A lysine flanked by hydrophobic and charged side chains marked the center of a mostly helical site on the target, a putative addiction module toxin from Protochlamydia. The sequence used may be one domain of that protein, and the binder was a 118-residue nanobody. All structures and binding changes were computed, and none was checked by experiment.

Target sequence: MKRYKLKFDCDLKKILSKIPKYDGVLLRKRMTLLEEDPRPNGALKLKGQDNSYRIRCGKYRIIYEIKDNELIVLIIDVDSRKDVYKGL

Starting nanobody: QVQLVESGGGLVQPGGSLRLSCVDSRSIVGLSFLNWYRQAPGKERELVAALITDSDIFYADSVKGRFTISRDNAKNTVYLQMRDLKPEDTAVYYCNLEDRKTLRPTPWGQGTQVTVSS

Predicted complex (target, then binder):
């Protein structure tokens, strides 16, 4: 199984500082799993030209891009499921 | 069914140390996210420590610098080393493991009582 490297195009530290600690732990666990399987069950491919996906983690969503040639999972954003769909 | 057995609790004076152990009969410690929780009387169960990766470990602010989570995959055991114990650490301590695919936690065990006498 190919292993991807997790990279961030967002300020994860700032994002996590705004949410309960338990939720932050769950998000970090889910992001870690994307390194092993970037297209798990429940991942939804977003419309557009990039290879972007969305996956749920509790009451949050992780928005990320898969760069298969580089074996990179690029985390773009984390937001609340209730707030707004951003280009979903 | 998965059963986790916590042990190592006891009565200790403030400033003392204890090492808790959690043994998993299914040998999945190396395949799981590892967590320690505690529950004091009349309070909700709270996350104390989580081993996310070998380099990404969470500790609750109230225990940071005093508690260390670790594992021994060969013994199917998770540890919580507790140092500089305080009366507010008095609680029943529980471990659980979370499936790496679903994040589904194992059922709670009986836990192990830690009592820090004032």
């Amino acid at each position: 199984m190919k292993r991807y490297k997790l990279k961030f195009d967002c300020d994860l530290k700032k994002i996590l500082s705004k949410i309960p600690k338990y939720d932050g732990v769950l998000l970090r666990k889910r992001m870690t799993l994307l390194e092993e399987d970037p297209r798990p069950n429940g991942a939804l491919k977003l419309k557009g030209q990039d290879n972007s996906y969305r996956i749920r983690c509790g009451k949050y969503r992780i928005i990320y891009e898969i760069k298969d040639n580089e074996l990179i999972v690029l985390i773009i954003d984390v937001d609340s499921r209730k707030d707004v769909y951003k280009g979903l | 069914q998965v059963q986790l057995v916590e042990s190592g609790g006891g009565l200790v004076q403030p400033g003392g140390s204890l090492r808790l152990s959690c043994v998993d009969s299914r040998s999945i410690v190396g395949l799981s996210f590892l967590n320690w929780y505690r529950q004091a009387p009349g309070k909700e169960r709270e996350l104390v420590a989580a081993l996310i990766t070998d380099s990404d470990i969470f500790y609750a602010d109230s225990v940071k610098g005093r508690f260390t989570i670790s594992r021994d995959n060969a013994k199917n055991t998770v540890y919580l080393q507790m140092r500089d114990l305080k009366p507010e650490d008095t609680a029943v301590y529980y471990c659980n493991l979370e499936d790496r695919k679903t994040l589904r936690p194992t059922p709670w065990g009986q836990g192990t009582q830690v009592t820090v006498s004032s």

Numbering is sequential along each chain rather than by an antibody scheme, and residues belong to the nanobody unless assigned to the target. At the start, the central lysine, target K29, formed a hydrogen bond with N35 and a salt bridge with E98, and lay against F33, I52 and L103. L47 and F58 covered target V25, while D56 paired with target R28 and R100 with target E36. Each mutant was compared with the parent, the best design up to that point.

The CDR2 mutant I52N/T53R was predicted to bind much worse. I52 had rested against target R28 and K29, and T53 had grazed target T32. The mutant could not be placed reliably, but asparagine is a poor partner for the hydrocarbon stems of basic side chains, which may have contributed.

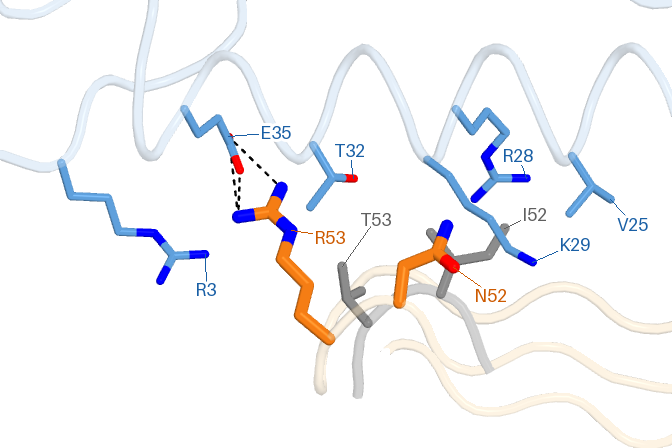
I52N and T53R near target R28, K29 and T32, with old side chains in gray, new ones in orange and target residues in blue. Here and below, any dashes link polar atoms that lie close in one sampled model; the description keeps to bonds found in a majority of the models.

A50R/F58W, also in CDR2, was predicted to destabilize the complex severely and gave no dependable model. A50 had sat at the edge of target V25 and K29, and F58 against target K21 and V25. Both replacements were bulkier, and the arginine may also have been repelled by the lysine.

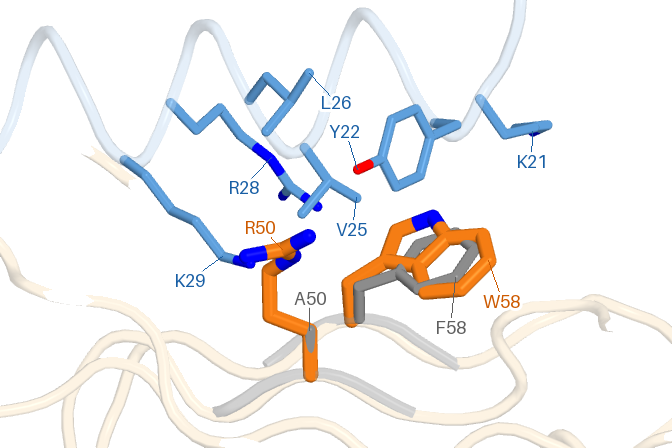
F58W and A50R, laid onto the parent's pose, near target K21, V25 and K29.

With V29I/I57T/F58Y/R100P, computed binding went down. Proline in CDR3 gave up the R100 salt bridge to target E36 and only brushed target L33. Y58 kept target V25 but lost K21, and D56 no longer lay against target R28. Positions 29 and 57 had little or no contact before or after, so the losses elsewhere were the likelier cause.

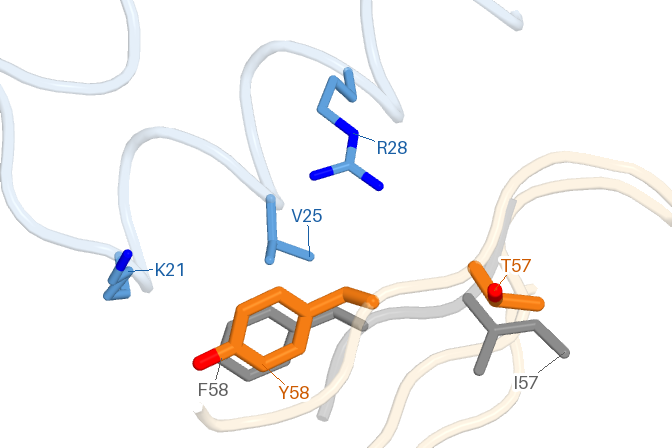
F58Y and I57T with target K21, V25 and R28.

F33W/N35Y/I52L/K101R was predicted to impair binding greatly, and its position on the target was uncertain. K101 had made no lasting contact, but F33, N35 and I52 had all met target K29. Larger rings at 33 and 35 plausibly crowded the lysine.

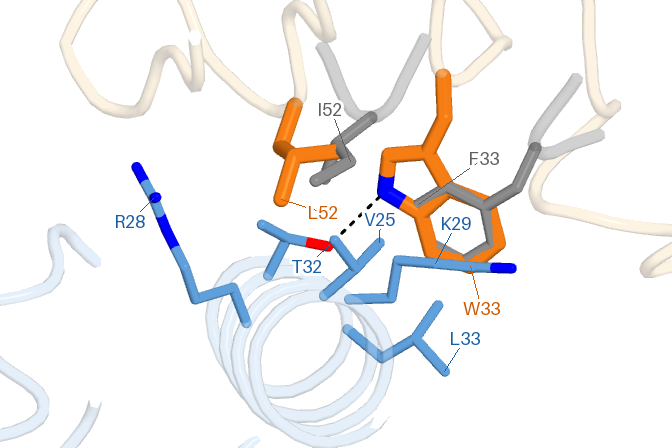
I52L and F33W near target R28, K29 and L33.

The combination I52P/L103G was predicted to be very harmful. I52 had lain along target R28 and K29, and L103 in CDR3 against target K29 and L33. No trustworthy complex emerged, perhaps because the mutations stripped hydrophobic surface from around the lysine and altered the backbone freedom of both loops.

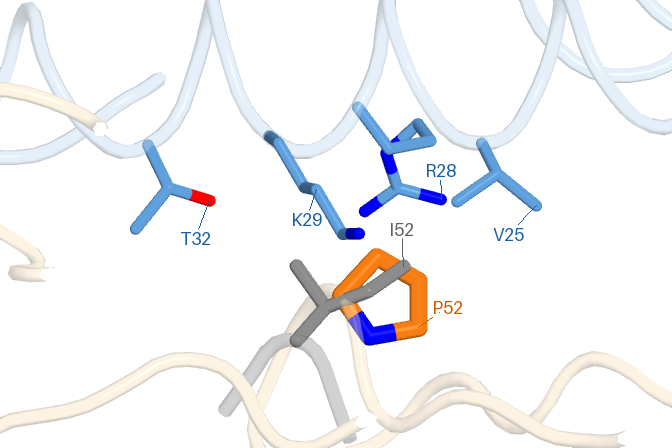
I52P beside target R28, K29 and T32.

Computed binding fell steeply for F33G/I52L/F58Y/L103F, which had no well-defined binding mode. All four original side chains had made nonpolar contacts along the site. Glycine removed the ring that had covered target K29 and L33, although its effect could not be separated from the other changes in shape.

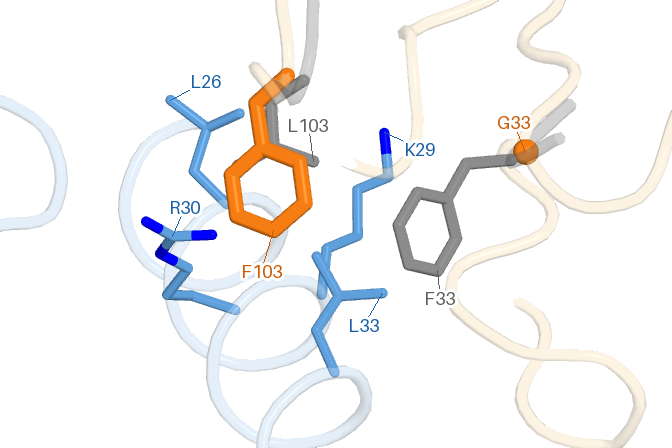
L103F and F33G, superimposed on the parent's pose, near target K29, R30 and L33.

F33S/T53I/F58P/R100Y was predicted to bind far worse and could not be positioned with confidence. Besides changing a marginal neighbor of target T32, it removed the rings over target L33 and V25 and the charge that paired with target E36. Any of these losses could have mattered.

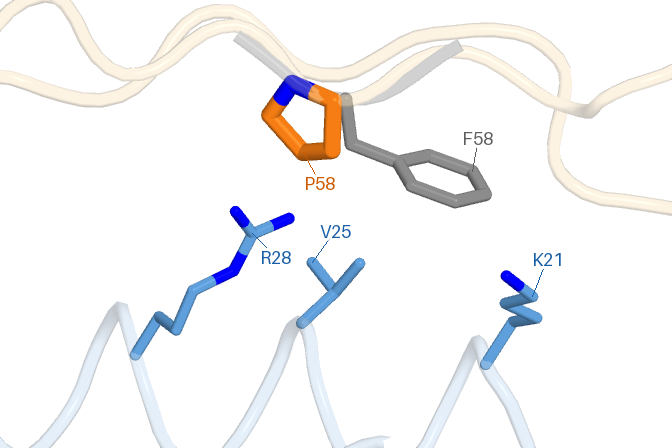
F58P, laid onto the parent's pose, with target K21, V25 and R28.

For N35E/A50L, the prediction was strong destabilization, with no reliable structure. N35 had hydrogen-bonded to target K29, with A50 close by. Glutamate offered a complementary charge, but both new side chains were longer and may not have fitted around the lysine.

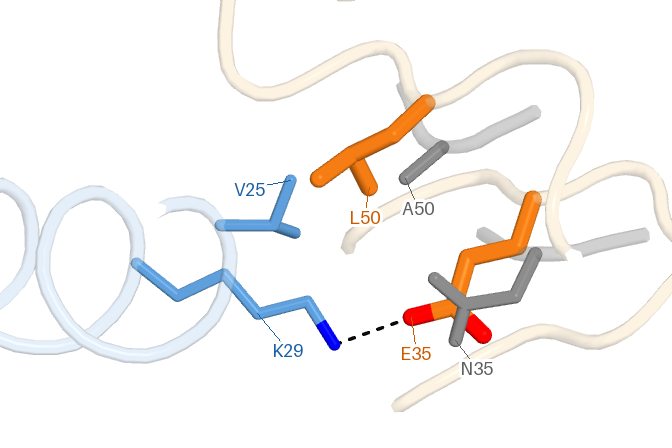
A50L and N35E with target V25 and K29.

F33M/N35T/E98R/L103I was predicted to impair binding severely, leaving the arrangement of the complex unresolved. Every mutated residue had contacted target K29. E98R turned a salt-bridge partner into a like charge, a plausible liability alongside the reshaping of the lysine's other neighbors.

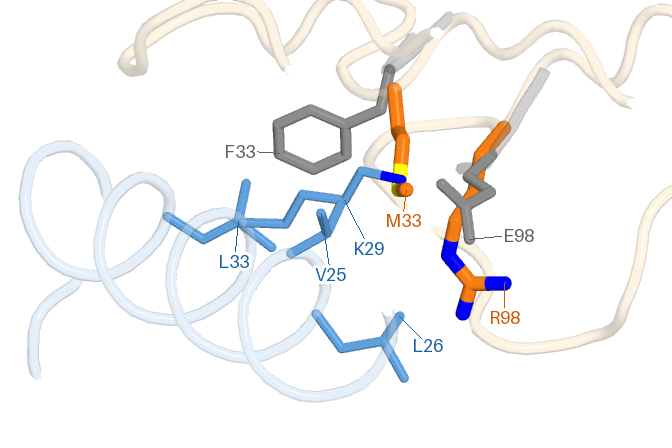
F33M and E98R, superimposed on the parent's pose, near target L26, K29 and L33.

The CDR2 pair A50G/D56R was predicted to be harmful. Glycine lost the light contact with target V25 and K29. R56 abandoned target R28 for a hydrogen bond to target T32 and a salt bridge to target E35, and I52 also reached that threonine. These gains apparently did not repay what was lost.

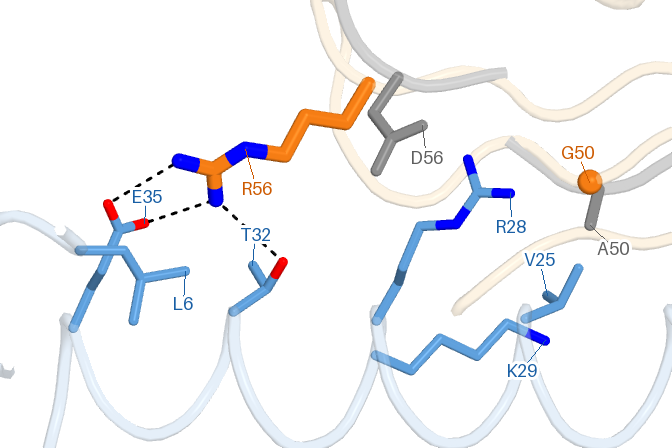
D56R and A50G with target V25, R28, T32 and E35.

N35D/T53S/D56E/E98T was predicted to stabilize the complex and became the parent. The salt bridge to target K29 moved from CDR3 to D35 in CDR1, while T98 lay against the lysine and hydrogen-bonded to it. E56 retained target R28, and S53 lost the faint contact with target T32. Framework Y37 gained target Y22, and L103 shifted from target L33 to R30. Aspartate may have supplied charge without adding bulk, but no mutation was tested alone.

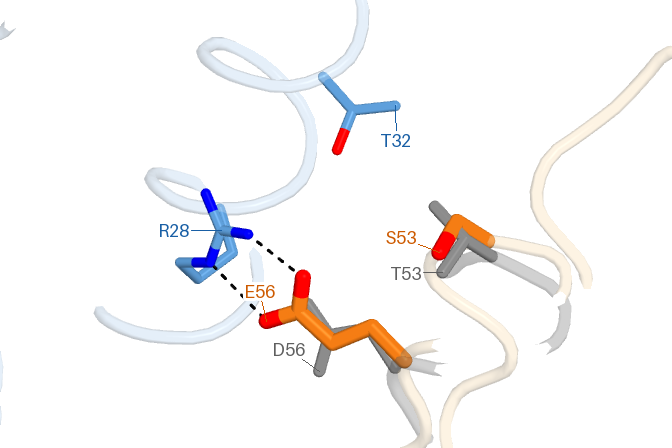
D56E and T53S with target R28 and T32.

With G30S/K101D, computed binding went up, and both mutations were carried forward into the new parent. Position 30 stayed clear of the target, and D101, like the lysine before it, only skimmed target R30. A50 settled against target V25. Replacing a positive charge with a negative one may have suited this basic surface, though direct contacts explained little.

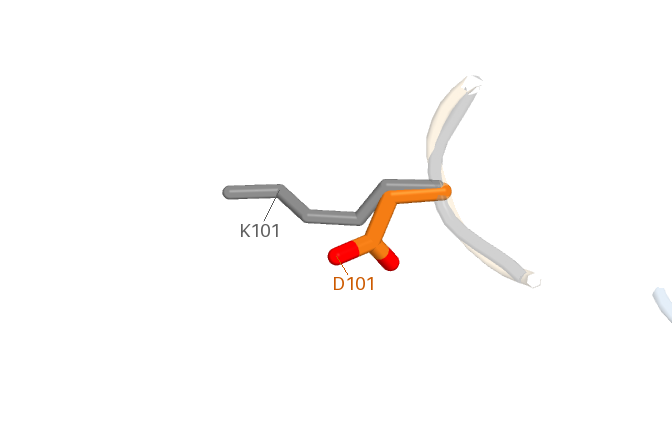
K101D, with no target residue close enough to be drawn.

F33Y/P105R was predicted to bind much worse. Y33 traded the nonpolar contacts with target K29 and L33 for a backbone hydrogen bond to that lysine, and T98 lost its own hydrogen bond to it. R105 lay against and hydrogen-bonded to target Y22, which proline had hardly reached, and R100 gained contacts with target K29, R30 and T32. The disturbance around the lysine seemed to outweigh these additions.

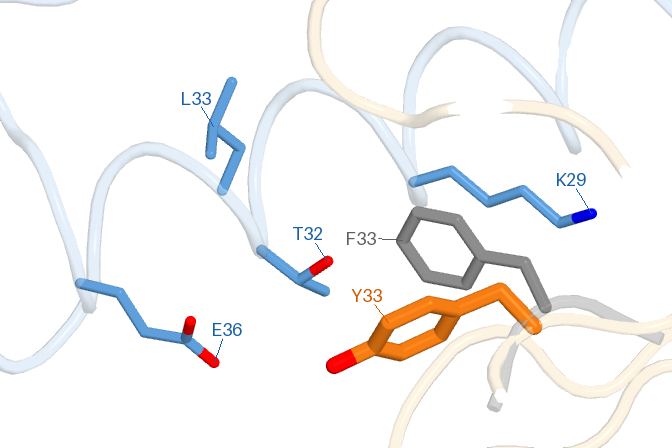
F33Y with target K29, T32, L33 and E36.

S53K/T98R was predicted to destabilize the complex. K53 reached beyond the serine's slight contact with target T32 to form a salt bridge with target E35, but came close to target R28. R98 gained target Y22 and L26, yet replaced the hydrogen bond to target K29 with a nearby like charge. R100 gained target L33, and A50 lost target V25. Repulsion probably offset the new contacts.

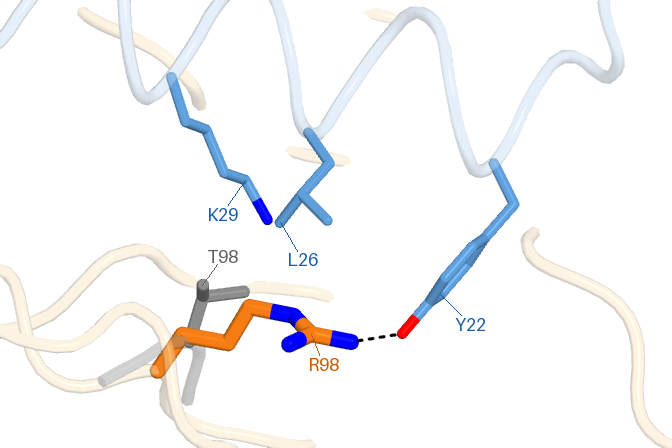
T98R with target Y22, L26 and K29.

Computed binding dropped sharply with L51D/F58E in CDR2. Position 51 remained marginal to target K29. E58 formed salt bridges with target K21 and R28, and I52 gained a backbone hydrogen bond to target T32. However, the ring over target V25 was gone, L47 lost target Y22 and V25, and T98 no longer lay against the lysine. Charge pairing appeared to be a poor substitute for hydrophobic cover here.

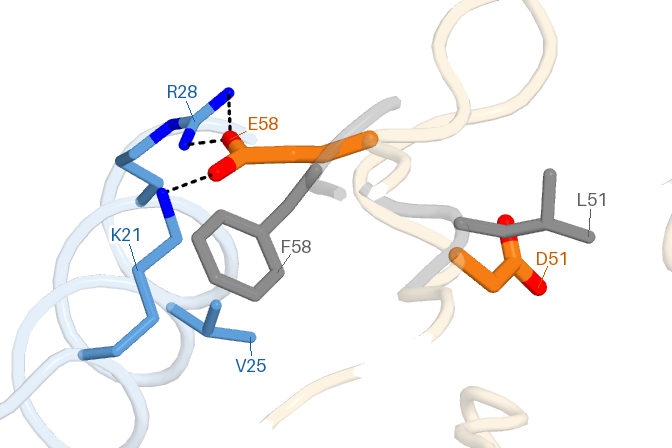
F58E and L51D with target K21, V25 and R28.

The CDR3 mutant R100Q/D101S was predicted to be very harmful. Q100 rested on target L33 instead of pairing with target E36, S101 stayed at the fringe of target R30, and A50 lost target V25. The missing salt bridge was a likely cause, although the lost negative charge at 101 may have added to it.

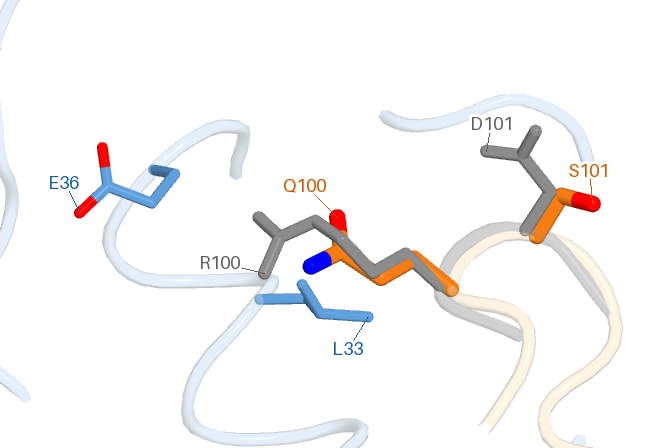
R100Q and D101S with target L33 and E36.

D35N/E56D/F58Y/T98E was predicted to impair binding greatly. It restored the starting residues at 35, 56 and 98, so E98 again held the salt bridge to target K29 and N35 the hydrogen bond. D56 kept target R28, and Y58 kept target K21 and V25. The losses lay elsewhere, as Y37, A50 and L103 released target Y22, V25 and R30, respectively.

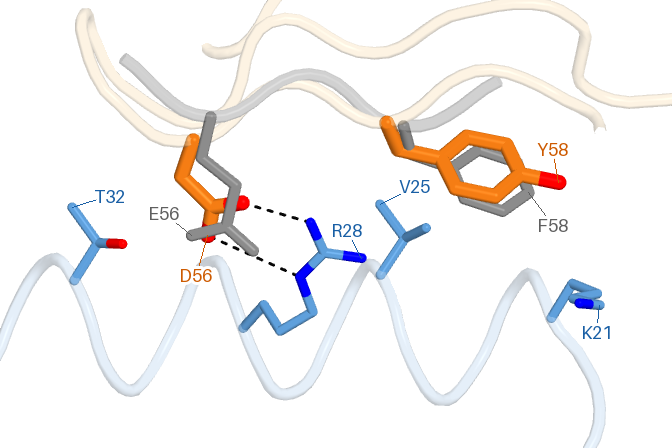
F58Y and E56D with target K21, V25 and R28.

D35N/E56D/T98E/R104A was likewise predicted to bind far worse. Position 104 made no lasting contact in either form, and the reversions again restored the original polar pairings with target K29 and R28. R100 gained target L33, but A50 and L103 lost target V25 and R30. Since F58 was intact, this and the previous mutant together suggested that D35, E56 and T98 mattered as a group.

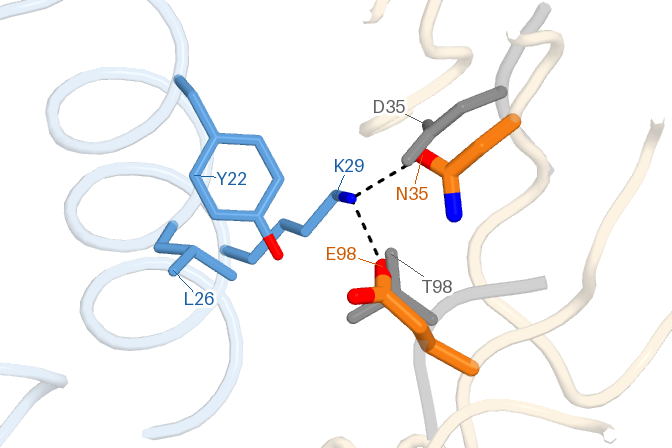
T98E and D35N with target Y22, L26 and K29.

L51I/I52S/E56L/F58S was predicted to destabilize the complex severely and yielded no credible placement. L51 had only grazed target K29, but the serines removed nonpolar contact along target K21, V25, R28 and K29, and leucine could not pair with that arginine. CDR2 had probably lost most of its hold on the site.

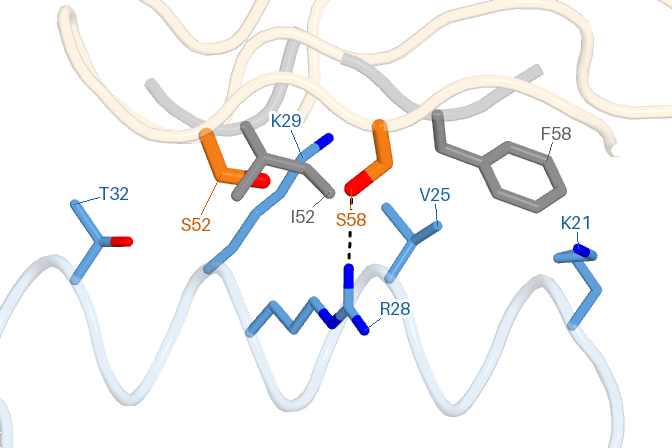
I52S and F58S with target K21, V25, R28 and K29.

The best design overall carried G30S, N35D, T53S, D56E, E98T and K101D. It was predicted to bind far better than the starting nanobody, with a moderately confident model of the interface.

Final nanobody: QVQLVESGGGLVQPGGSLRLSCVDSRSIVSLSFLDWYRQAPGKERELVAALISDSEIFYADSVKGRFTISRDNAKNTVYLQMRDLKPEDTAVYYCNLTDRDTLRPTPWGQGTQVTVSS

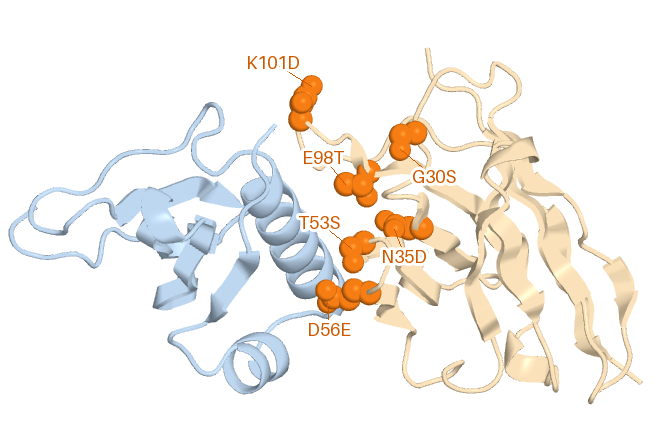
The whole final complex, with the target in pale blue, the binder in pale orange and side chains that differ from the start as orange spheres.

The predictions favored enclosing target K29 with a short acid at 35, a small polar residue at 98 and the hydrophobic side chains of F33 and I52. They also favored hydrophobic cover for target V25 from L47, a small A50 and F58, with Y37 and L47 against target Y22. At the edges, the preferred arrangement paired an acid at 56 with target R28 and arginine at 100 with target E36, and set L103 and a negative charge at 101 near target R30.

Because mutations always came in groups, these preferences remained inferences. The changes to avoid, according to the predictions, were added positive charge near target R28 and K29, extra bulk around the lysine, and replacement of F33, I52, F58 or R100. New salt bridges and hydrogen bonds did not improve computed binding when they came at the cost of the hydrophobic contacts or the pairings with target R28 and K29.